Designing a minibinder against a DjlA N-terminal domain

How does a small helical protein cover a greasy patch that has charges all around it? That is the problem posed by this site on the co-chaperone DjlA N-terminal domain-containing protein from Robiginitomaculum sp. A helix near the target's N terminus presents methionine, leucine and phenylalanine side chains interspersed with arginines. A loop follows, and a second helix nearby contributes a glutamate. A binder has to bury the nonpolar surfaces without cutting polar groups off from both water and other partners.

Target sequence: MQMFDRLRRLFVPASKLDPANDRNDARVCSIALLVEAALSDGIYADIEQEKILDVIEQSFELKGEAAALLLDQAEERAEMAVDHYSFTRSIKKYMPKAERIGLIGHLWDVTFADGEESPFEDAFIRRVAALLAVTDHERAEAKRAAQSRSDTP

Starting binder, 89 residues: SIYIEEYKILKEAVEEMLKIAKELKKLKEEGKPKSYIEENKALLEFFFDLLKERTKLLEETNENGYVSERQFRGLLDGIKEIEERIKQL

Predicted complex (target, then binder):
Amino acid sequence: MQMFDRLRRLFVPASKLDPANDRNDARVCSIALLVEAALSDGIYADIEQEKILDVIEQSFELKGEAAALLLDQAEERAEMAVDHYSFTRSIKKYMPKAERIGLIGHLWDVTFADGEESPFEDAFIRRVAALLAVTDHERAEAKRAAQSRSDTP
Amino acid sequence: SIYIEEYKILKEAVEEMLKIAKELKKLKEEGKPKSYIEENKALLEFFFDLLKERTKLLEETNENGYVSERQFRGLLDGIKEIEERIKQL
Repeated sequence: MQMFDRLRRLFVPASKLDPANDRNDARVCSIALLVEAALSDGIYADIEQEKILDVIEQSFELKGEAAALLLDQAEERAEMAVDHYSFTRSIKKYMPKAERIGLIGHLWDVTFADGEESPFEDAFIRRVAALLAVTDHERAEAKRAAQSRSDTP
Repeated sequence: SIYIEEYKILKEAVEEMLKIAKELKKLKEEGKPKSYIEENKALLEFFFDLLKERTKLLEETNENGYVSERQFRGLLDGIKEIEERIKQL
């Protein structure tokens, strides 16, 4: 992997010439929110990174190096972010509501990966849901579904 | 411009892929396990497909000539050389 570190870094930025850039940007922004949820306590654990990769593979039907590249893009975006408002704007504009509700569930999936829920993460996810126009009922149902997934390893 | 920025990325990617292909050939000749060579060859092929895709996109969108014919020829020559070296692995 050290042999390919430079190549990976060169391809982490998505091409600015790609005509599908707006939908691709929404993908990157949604994963960046998952990374921010994982970073909320200041520690980005391997178990949370693995959970985020699982979400990428399931949600976008990407595998292997394609999924790893998308995660690298999202991590770079999360590092460079001034605030997460620009993430939610892109997601709301280009992602259908059903997928936005699914994303709220995935924020809980990442939160539950280390086995503990914190009040900080709950407040963060409620704020994100509000910004994505996900109702309190929809958010509660997404949390319940994520808890069920966490309870069945 | 975004075209020149993309060209610079692709040019550097060509240079890195040539280095990797040469290193893999060297490691193969030094007797590294076949599975190690095959895994790294597959990873190189993954990035090579990305390089080809983005080079084609740059070519298709560069109608105003921000990236010169000579620059494109250089990228395409590099891509051909990478392909030949991968075949020899």

The binder meets the site with its first and second helices. Each mutant below is made from the running best, which is initially this starting design, and is compared with it. All structures and binding effects here are predictions from computation, and none is an experimental finding.

1. Does tryptophan's smaller aromatic relative, tyrosine, in place of the binder's Ala13 impair binding to the target? Yes, binding is predicted to suffer. Ala13, in the first helix, rests its methyl group against the target's Phe11. With tyrosine there, the complex has no reliably predicted arrangement, so the new contacts cannot be described. A reasonable inference is that a phenol ring needs more room than this closely fitted spot offers. The starting design remains the running best.

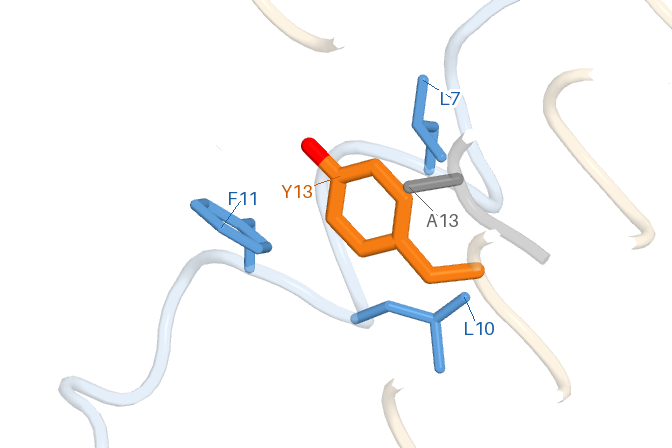
Tyrosine in place of the binder's Ala13 near the target's Leu7, Leu10 and Phe11, with the old side chain gray, the new one orange and target residues blue. These views use one predicted model apiece and draw its polar contacts as dashes; a bond that most other predictions lack is treated as absent in the text.

2. Does leucine in place of the binder's Tyr36 strengthen binding? No, predicted binding stays about the same. Tyr36, in the second helix, only grazes the target's Met3, and the shorter leucine makes no consistent contact at all. The ring apparently contributes little from the edge of the interface, and the substitution is not kept.

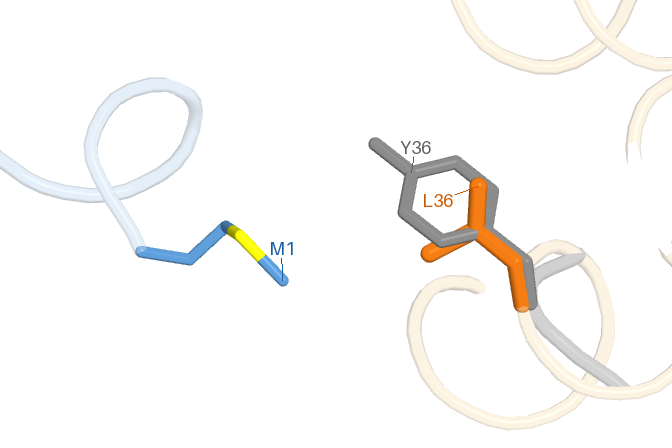
Leucine in place of the binder's Tyr36 near the target's Met1, with the old binder laid onto the new pose.

3. With valine in place of Ala13 and leucine in place of Ile20, how does the binder compare with the running best? It is predicted to bind comparably. In the first helix, Val13 reaches the target's Leu7 and Leu10 as well as Phe11, while Leu20 covers the target's Met3, Phe4 and Leu7 just as isoleucine does. The binder's Glu16 gains a salt bridge to the target's Arg6, and its Glu23 meets Met3. However, the binder's Ile9 and Met17 lose touch with the target's Leu10 and Phe11, respectively. The packing seems to be redistributed for no net gain. Neither substitution is kept, though the pair suggests that position 13 has room for a small branched side chain.

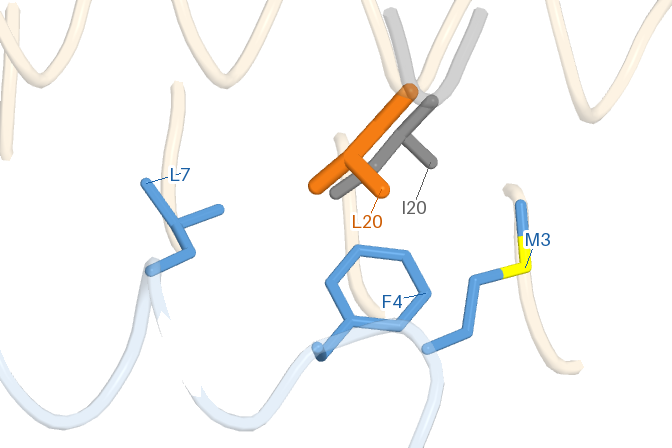
Leucine in place of the binder's Ile20, with the target's Met3, Phe4 and Leu7.

4. Does asparagine in place of the binder's Leu43 leave binding intact? Yes, and the model predicts a large improvement. Leu43, in the second helix, lies against the target's Phe4 and Glu65, where a nonpolar surface meets a polar one. Asparagine keeps those contacts and adds a hydrogen bond to the backbone of Glu65. The binder's Phe47 also comes to rest against Glu65, and its Glu16 forms a salt bridge with the target's Arg6. The likely lesson is that a backbone group at the rim of a greasy patch needs a partner, which a compact amide can supply and a hydrocarbon cannot. This mutant becomes the running best.

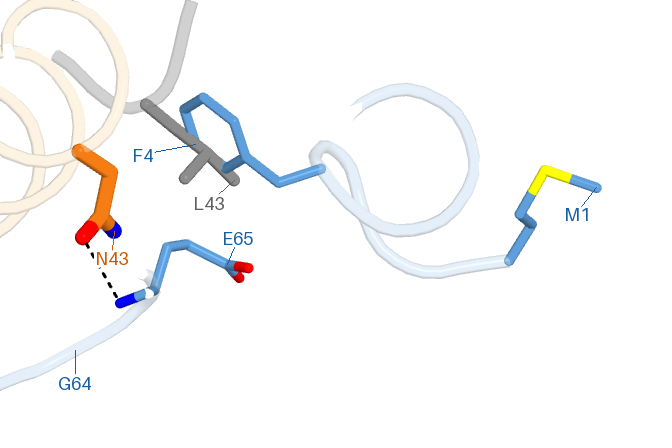
Asparagine in place of the binder's Leu43, with the target's Met1, Phe4, Gly64 and Glu65.

5. Consider lysine in place of the binder's Arg85. Does it raise, lower or preserve binding? The prediction is that it preserves it. Position 85 is in the third helix, and neither side chain makes lasting contact with the target. Exchanging one positive charge for another away from the interface gives little reason for a change, and Arg85 stays.

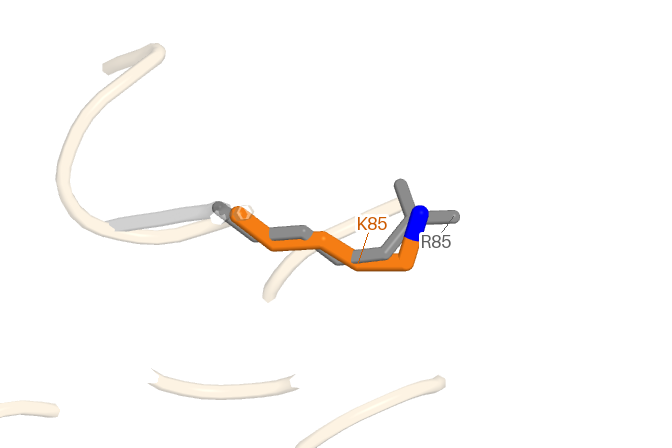
Lysine in place of the binder's Arg85, with no target residue close enough to be drawn.

6. How does asparagine in place of the binder's Leu57 change affinity for the target? It probably lowers it, according to the model. Leu57, toward the end of the second helix, lies against Leu17 and Asp18 in the target's loop. Asparagine gives up that packing for a hydrogen bond to the backbone of Leu17, and the binder's Arg54 loses its hydrogen bond to the backbone of the target's Pro13. At position 43 the same exchange adds a bond while keeping the packing. Here the new bond seems too little to pay for the lost nonpolar contact, and Leu57 is retained.

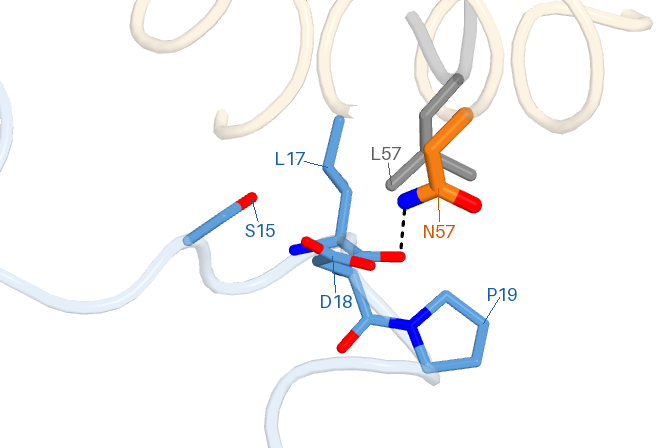
Asparagine in place of the binder's Leu57, with the target's Ser15, Leu17, Asp18 and Pro19.

7. Does phenylalanine in place of the binder's Asn43 impair binding? Yes, predicted binding is severely impaired. The ring still meets the target's Phe4 and Glu65 and extends to Lys63 and Gly64, but it cannot make the hydrogen bond to the Glu65 backbone. The binder's Phe46 also loses contact with Glu65. Both leucine and phenylalanine now fare far worse than asparagine here, which suggests that the polar bond matters more than the area covered. Asn43 stays.

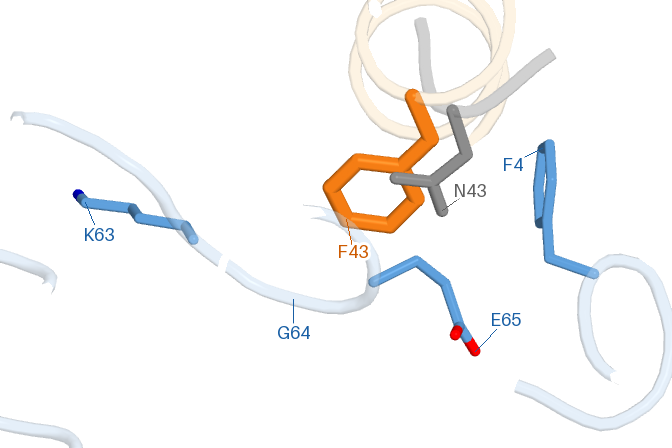
Phenylalanine in place of the binder's Asn43, with the target's Phe4, Lys63, Gly64 and Glu65.

8. Do tryptophan in place of Glu16 and tyrosine in place of Phe47, made together, strengthen the binder's hold on the target? Yes, binding is predicted to be stronger. Trp16, in the first helix, gives up the salt bridge to the target's Arg6 but still lies against that residue, and an indole is a suitable surface for an arginine side chain. Tyr47, in the second helix, keeps the ring's contacts with the target's Phe4, Leu7, Arg8, Phe11 and Glu65, and adds a hydrogen bond to Glu65. Meanwhile the binder's Asn40 picks up the target's Met3, and its Ile20 slips off Leu7. Either substitution could be responsible for the gain, since neither is tested alone. Both are carried forward in the new running best.

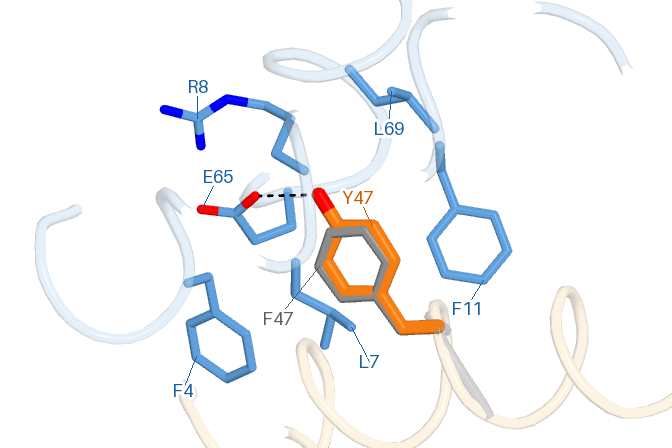
Tyrosine in place of the binder's Phe47, with the target's Phe4, Leu7, Arg8, Phe11, Glu65 and Leu69.

9. With valine in place of Asn40, how does the binder compare with the running best? Its computed binding is much the same. Both side chains sit in the second helix against the target's Met1, Met3 and Phe4. The binder's Glu39 gains contact with Met1, while its Leu24 loses Met3. Unlike Asn43, Asn40 makes no hydrogen bond to the target, which may be why a nonpolar residue of similar size serves equally well. The substitution is not kept.

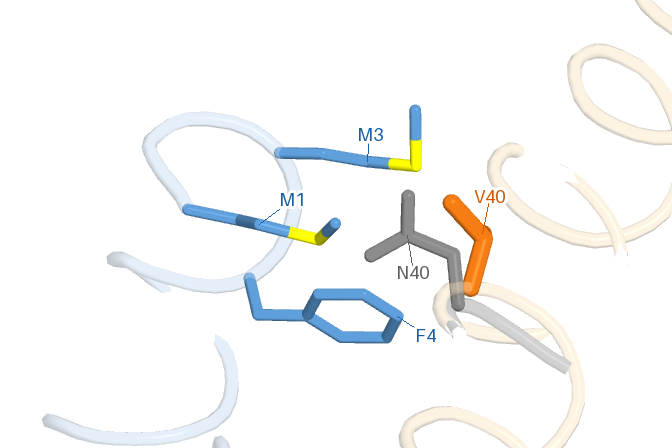
Valine in place of the binder's Asn40, with the target's Met1, Met3 and Phe4.

10. Do methionine in place of the binder's Glu5 and valine in place of its Leu57 leave binding intact? Yes, in the model it is essentially untouched. Met5, early in the first helix, loses the glutamate's salt bridge to the target's Lys16 and finds no steady partner. Val57 keeps contact with the target's Leu17 but not Asp18. The binder's Trp16 and Ile20 both gain the target's Leu7, and its Arg54 again loses the hydrogen bond to the Pro13 backbone. That bond alone is therefore unlikely to explain the setback with Asn57, and nonpolar contact with Leu17 looks more important. The exposed salt bridge also seems dispensable, although effects could cancel in a double mutant. Neither substitution is kept.

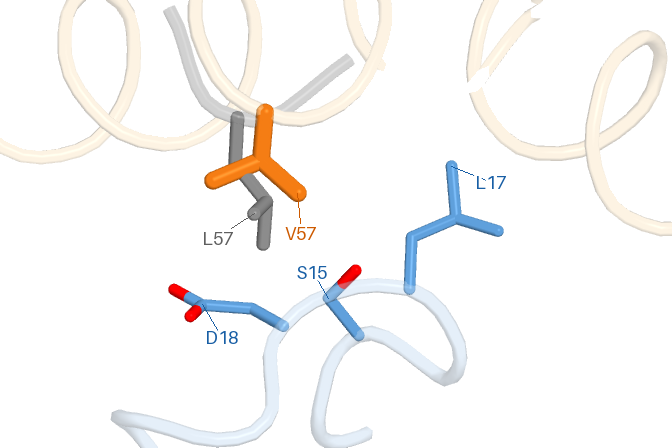
Valine in place of the binder's Leu57, with the target's Ser15, Leu17 and Asp18.

11. Consider histidine in place of the binder's Tyr47. Does it raise, lower or preserve binding? It lowers predicted binding sharply. Histidine still touches the target's Phe4, Leu7, Arg8 and Glu65, but it no longer reaches Phe11 or forms a hydrogen bond to Glu65. The binder's Asn43 loses its own bond to the Glu65 backbone, and its Asn40 loses the target's Met3. Phenylalanine serves at position 47 in earlier designs without any hydroxyl, so the missing tyrosine bond is probably only part of the story. The smaller, more polar ring seems to fill this central space poorly and to unsettle its neighbors. Tyr47 stays.

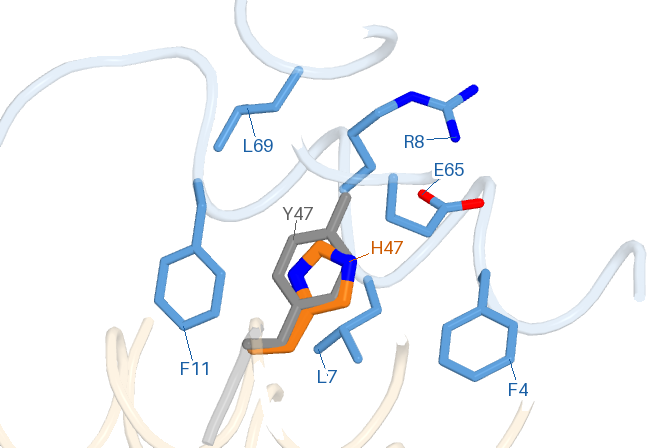
Histidine in place of the binder's Tyr47, with the target's Phe4, Leu7, Arg8, Phe11, Glu65 and Leu69.

12. How does lysine in place of the binder's Leu51 change affinity? It is predicted to lower it greatly. Leu51, in the second helix, only brushes the target's Phe11, and the lysine mutant yields no dependable model of the complex. So slight a contact does not explain so large a loss. One possibility is that the charge lands in nonpolar surroundings, disturbing either the binder's own core or the surface that receives Phe11. The mutant is set aside.

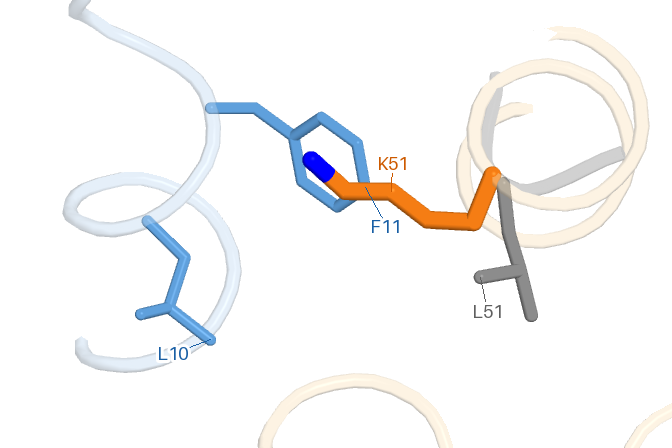
Lysine in place of the binder's Leu51 near the target's Leu10 and Phe11, with the mutant laid onto the earlier design's pose.

13. Does methionine in place of the binder's Leu51 impair binding? No, binding is expected to remain about the same. Methionine skims the target's Phe11 much as leucine does. Because it is long and flexible like lysine but uncharged, the comparison points to charge as the likely trouble in the previous mutant. With no gain on offer, Leu51 is retained.

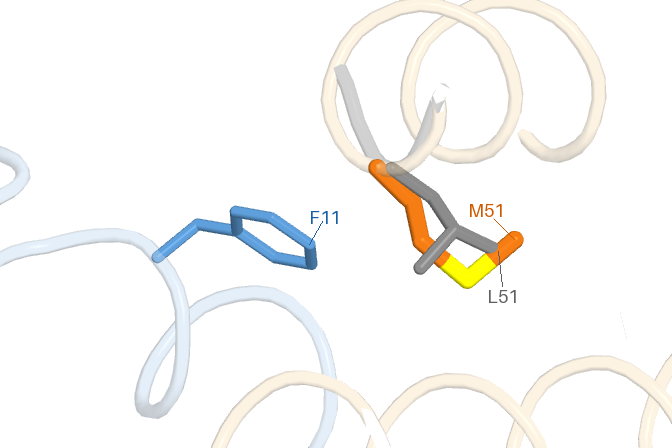
Methionine in place of the binder's Leu51, with the target's Phe11.

14. Does lysine in place of the binder's Phe46 strengthen binding? No, predicted binding becomes much weaker. From the second helix, Phe46 lies across the target's Glu65, Ala66 and Leu69. Lysine could in principle pair with that glutamate, yet it makes no stable contact with the target. The binder's Asn43 loses both its packing and its backbone hydrogen bond at Glu65, and its Asn40 loses the target's Met3. New contacts from the binder's Trp16 and Ile20 to the target's Leu7 do not make up for this. The phenyl ring appears to hold this side of the interface together, helping Asn43 stay within reach of its partner. Phe46 stays.

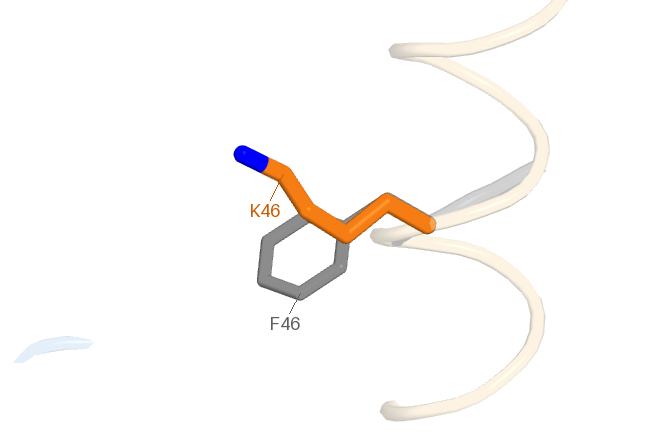
Lysine in place of the binder's Phe46, with the old binder laid onto the new pose and no target residue close enough to be drawn.

15. With tryptophan in place of Leu58, how does the binder compare with the running best? It binds comparably in the prediction. Both side chains meet the target's Leu17 from near the end of the second helix. The larger ring finds no further partner, which suggests spare room here but little to gain by filling it. The substitution is not kept.

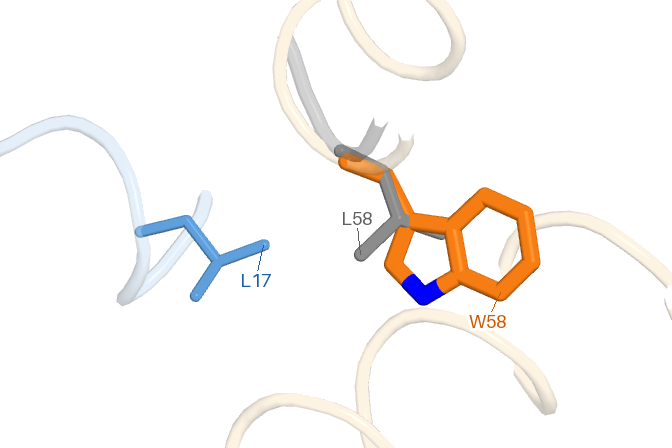
Tryptophan in place of the binder's Leu58, with the target's Leu17.

The best design overall is mutant 8, which carries tryptophan in place of Glu16, asparagine in place of Leu43 and tyrosine in place of Phe47. Its interface is modelled with confidence, and it is predicted to bind far better than the starting design.

Final binder: SIYIEEYKILKEAVEWMLKIAKELKKLKEEGKPKSYIEENKANLEFYFDLLKERTKLLEETNENGYVSERQFRGLLDGIKEIEERIKQL

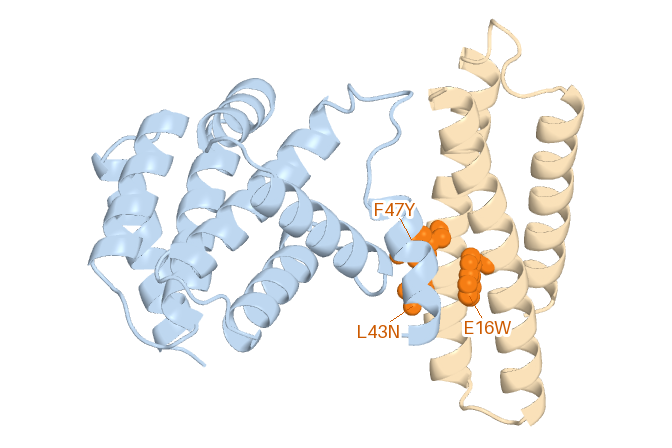
The whole final complex, with the target pale blue, the binder pale orange and the side chains that differ from the start shown as orange spheres.

What, then, does this target want from a binder? The predictions favor nonpolar cover for its Phe4, Leu7 and Phe11, joined to well-placed hydrogen bonds at its Glu65. Binder positions 43, 46 and 47 carry much of that arrangement. Position 43 does best with asparagine, a compact amide that reaches the Glu65 backbone. Position 46 favors a phenyl ring over the target's Glu65, Ala66 and Leu69. Position 47 needs an aromatic ring large enough to span from the target's Phe4 to Phe11, and tyrosine there is favored in combination with tryptophan at 16, which lies against the target's Arg6.

Around that center, the predictions favor a small side chain at binder position 13, an uncharged, nonpolar one at 51, and a nonpolar one at 57 against the target's Leu17. Binder positions 5, 20, 36, 40, 58 and 85 appear tolerant of the substitutions tried. The choices to avoid are a bulky ring at 13, a hydrocarbon side chain at 43, histidine at 47, lysine at 46 or 51, and a polar residue at 57 that buys a hydrogen bond at the cost of packing.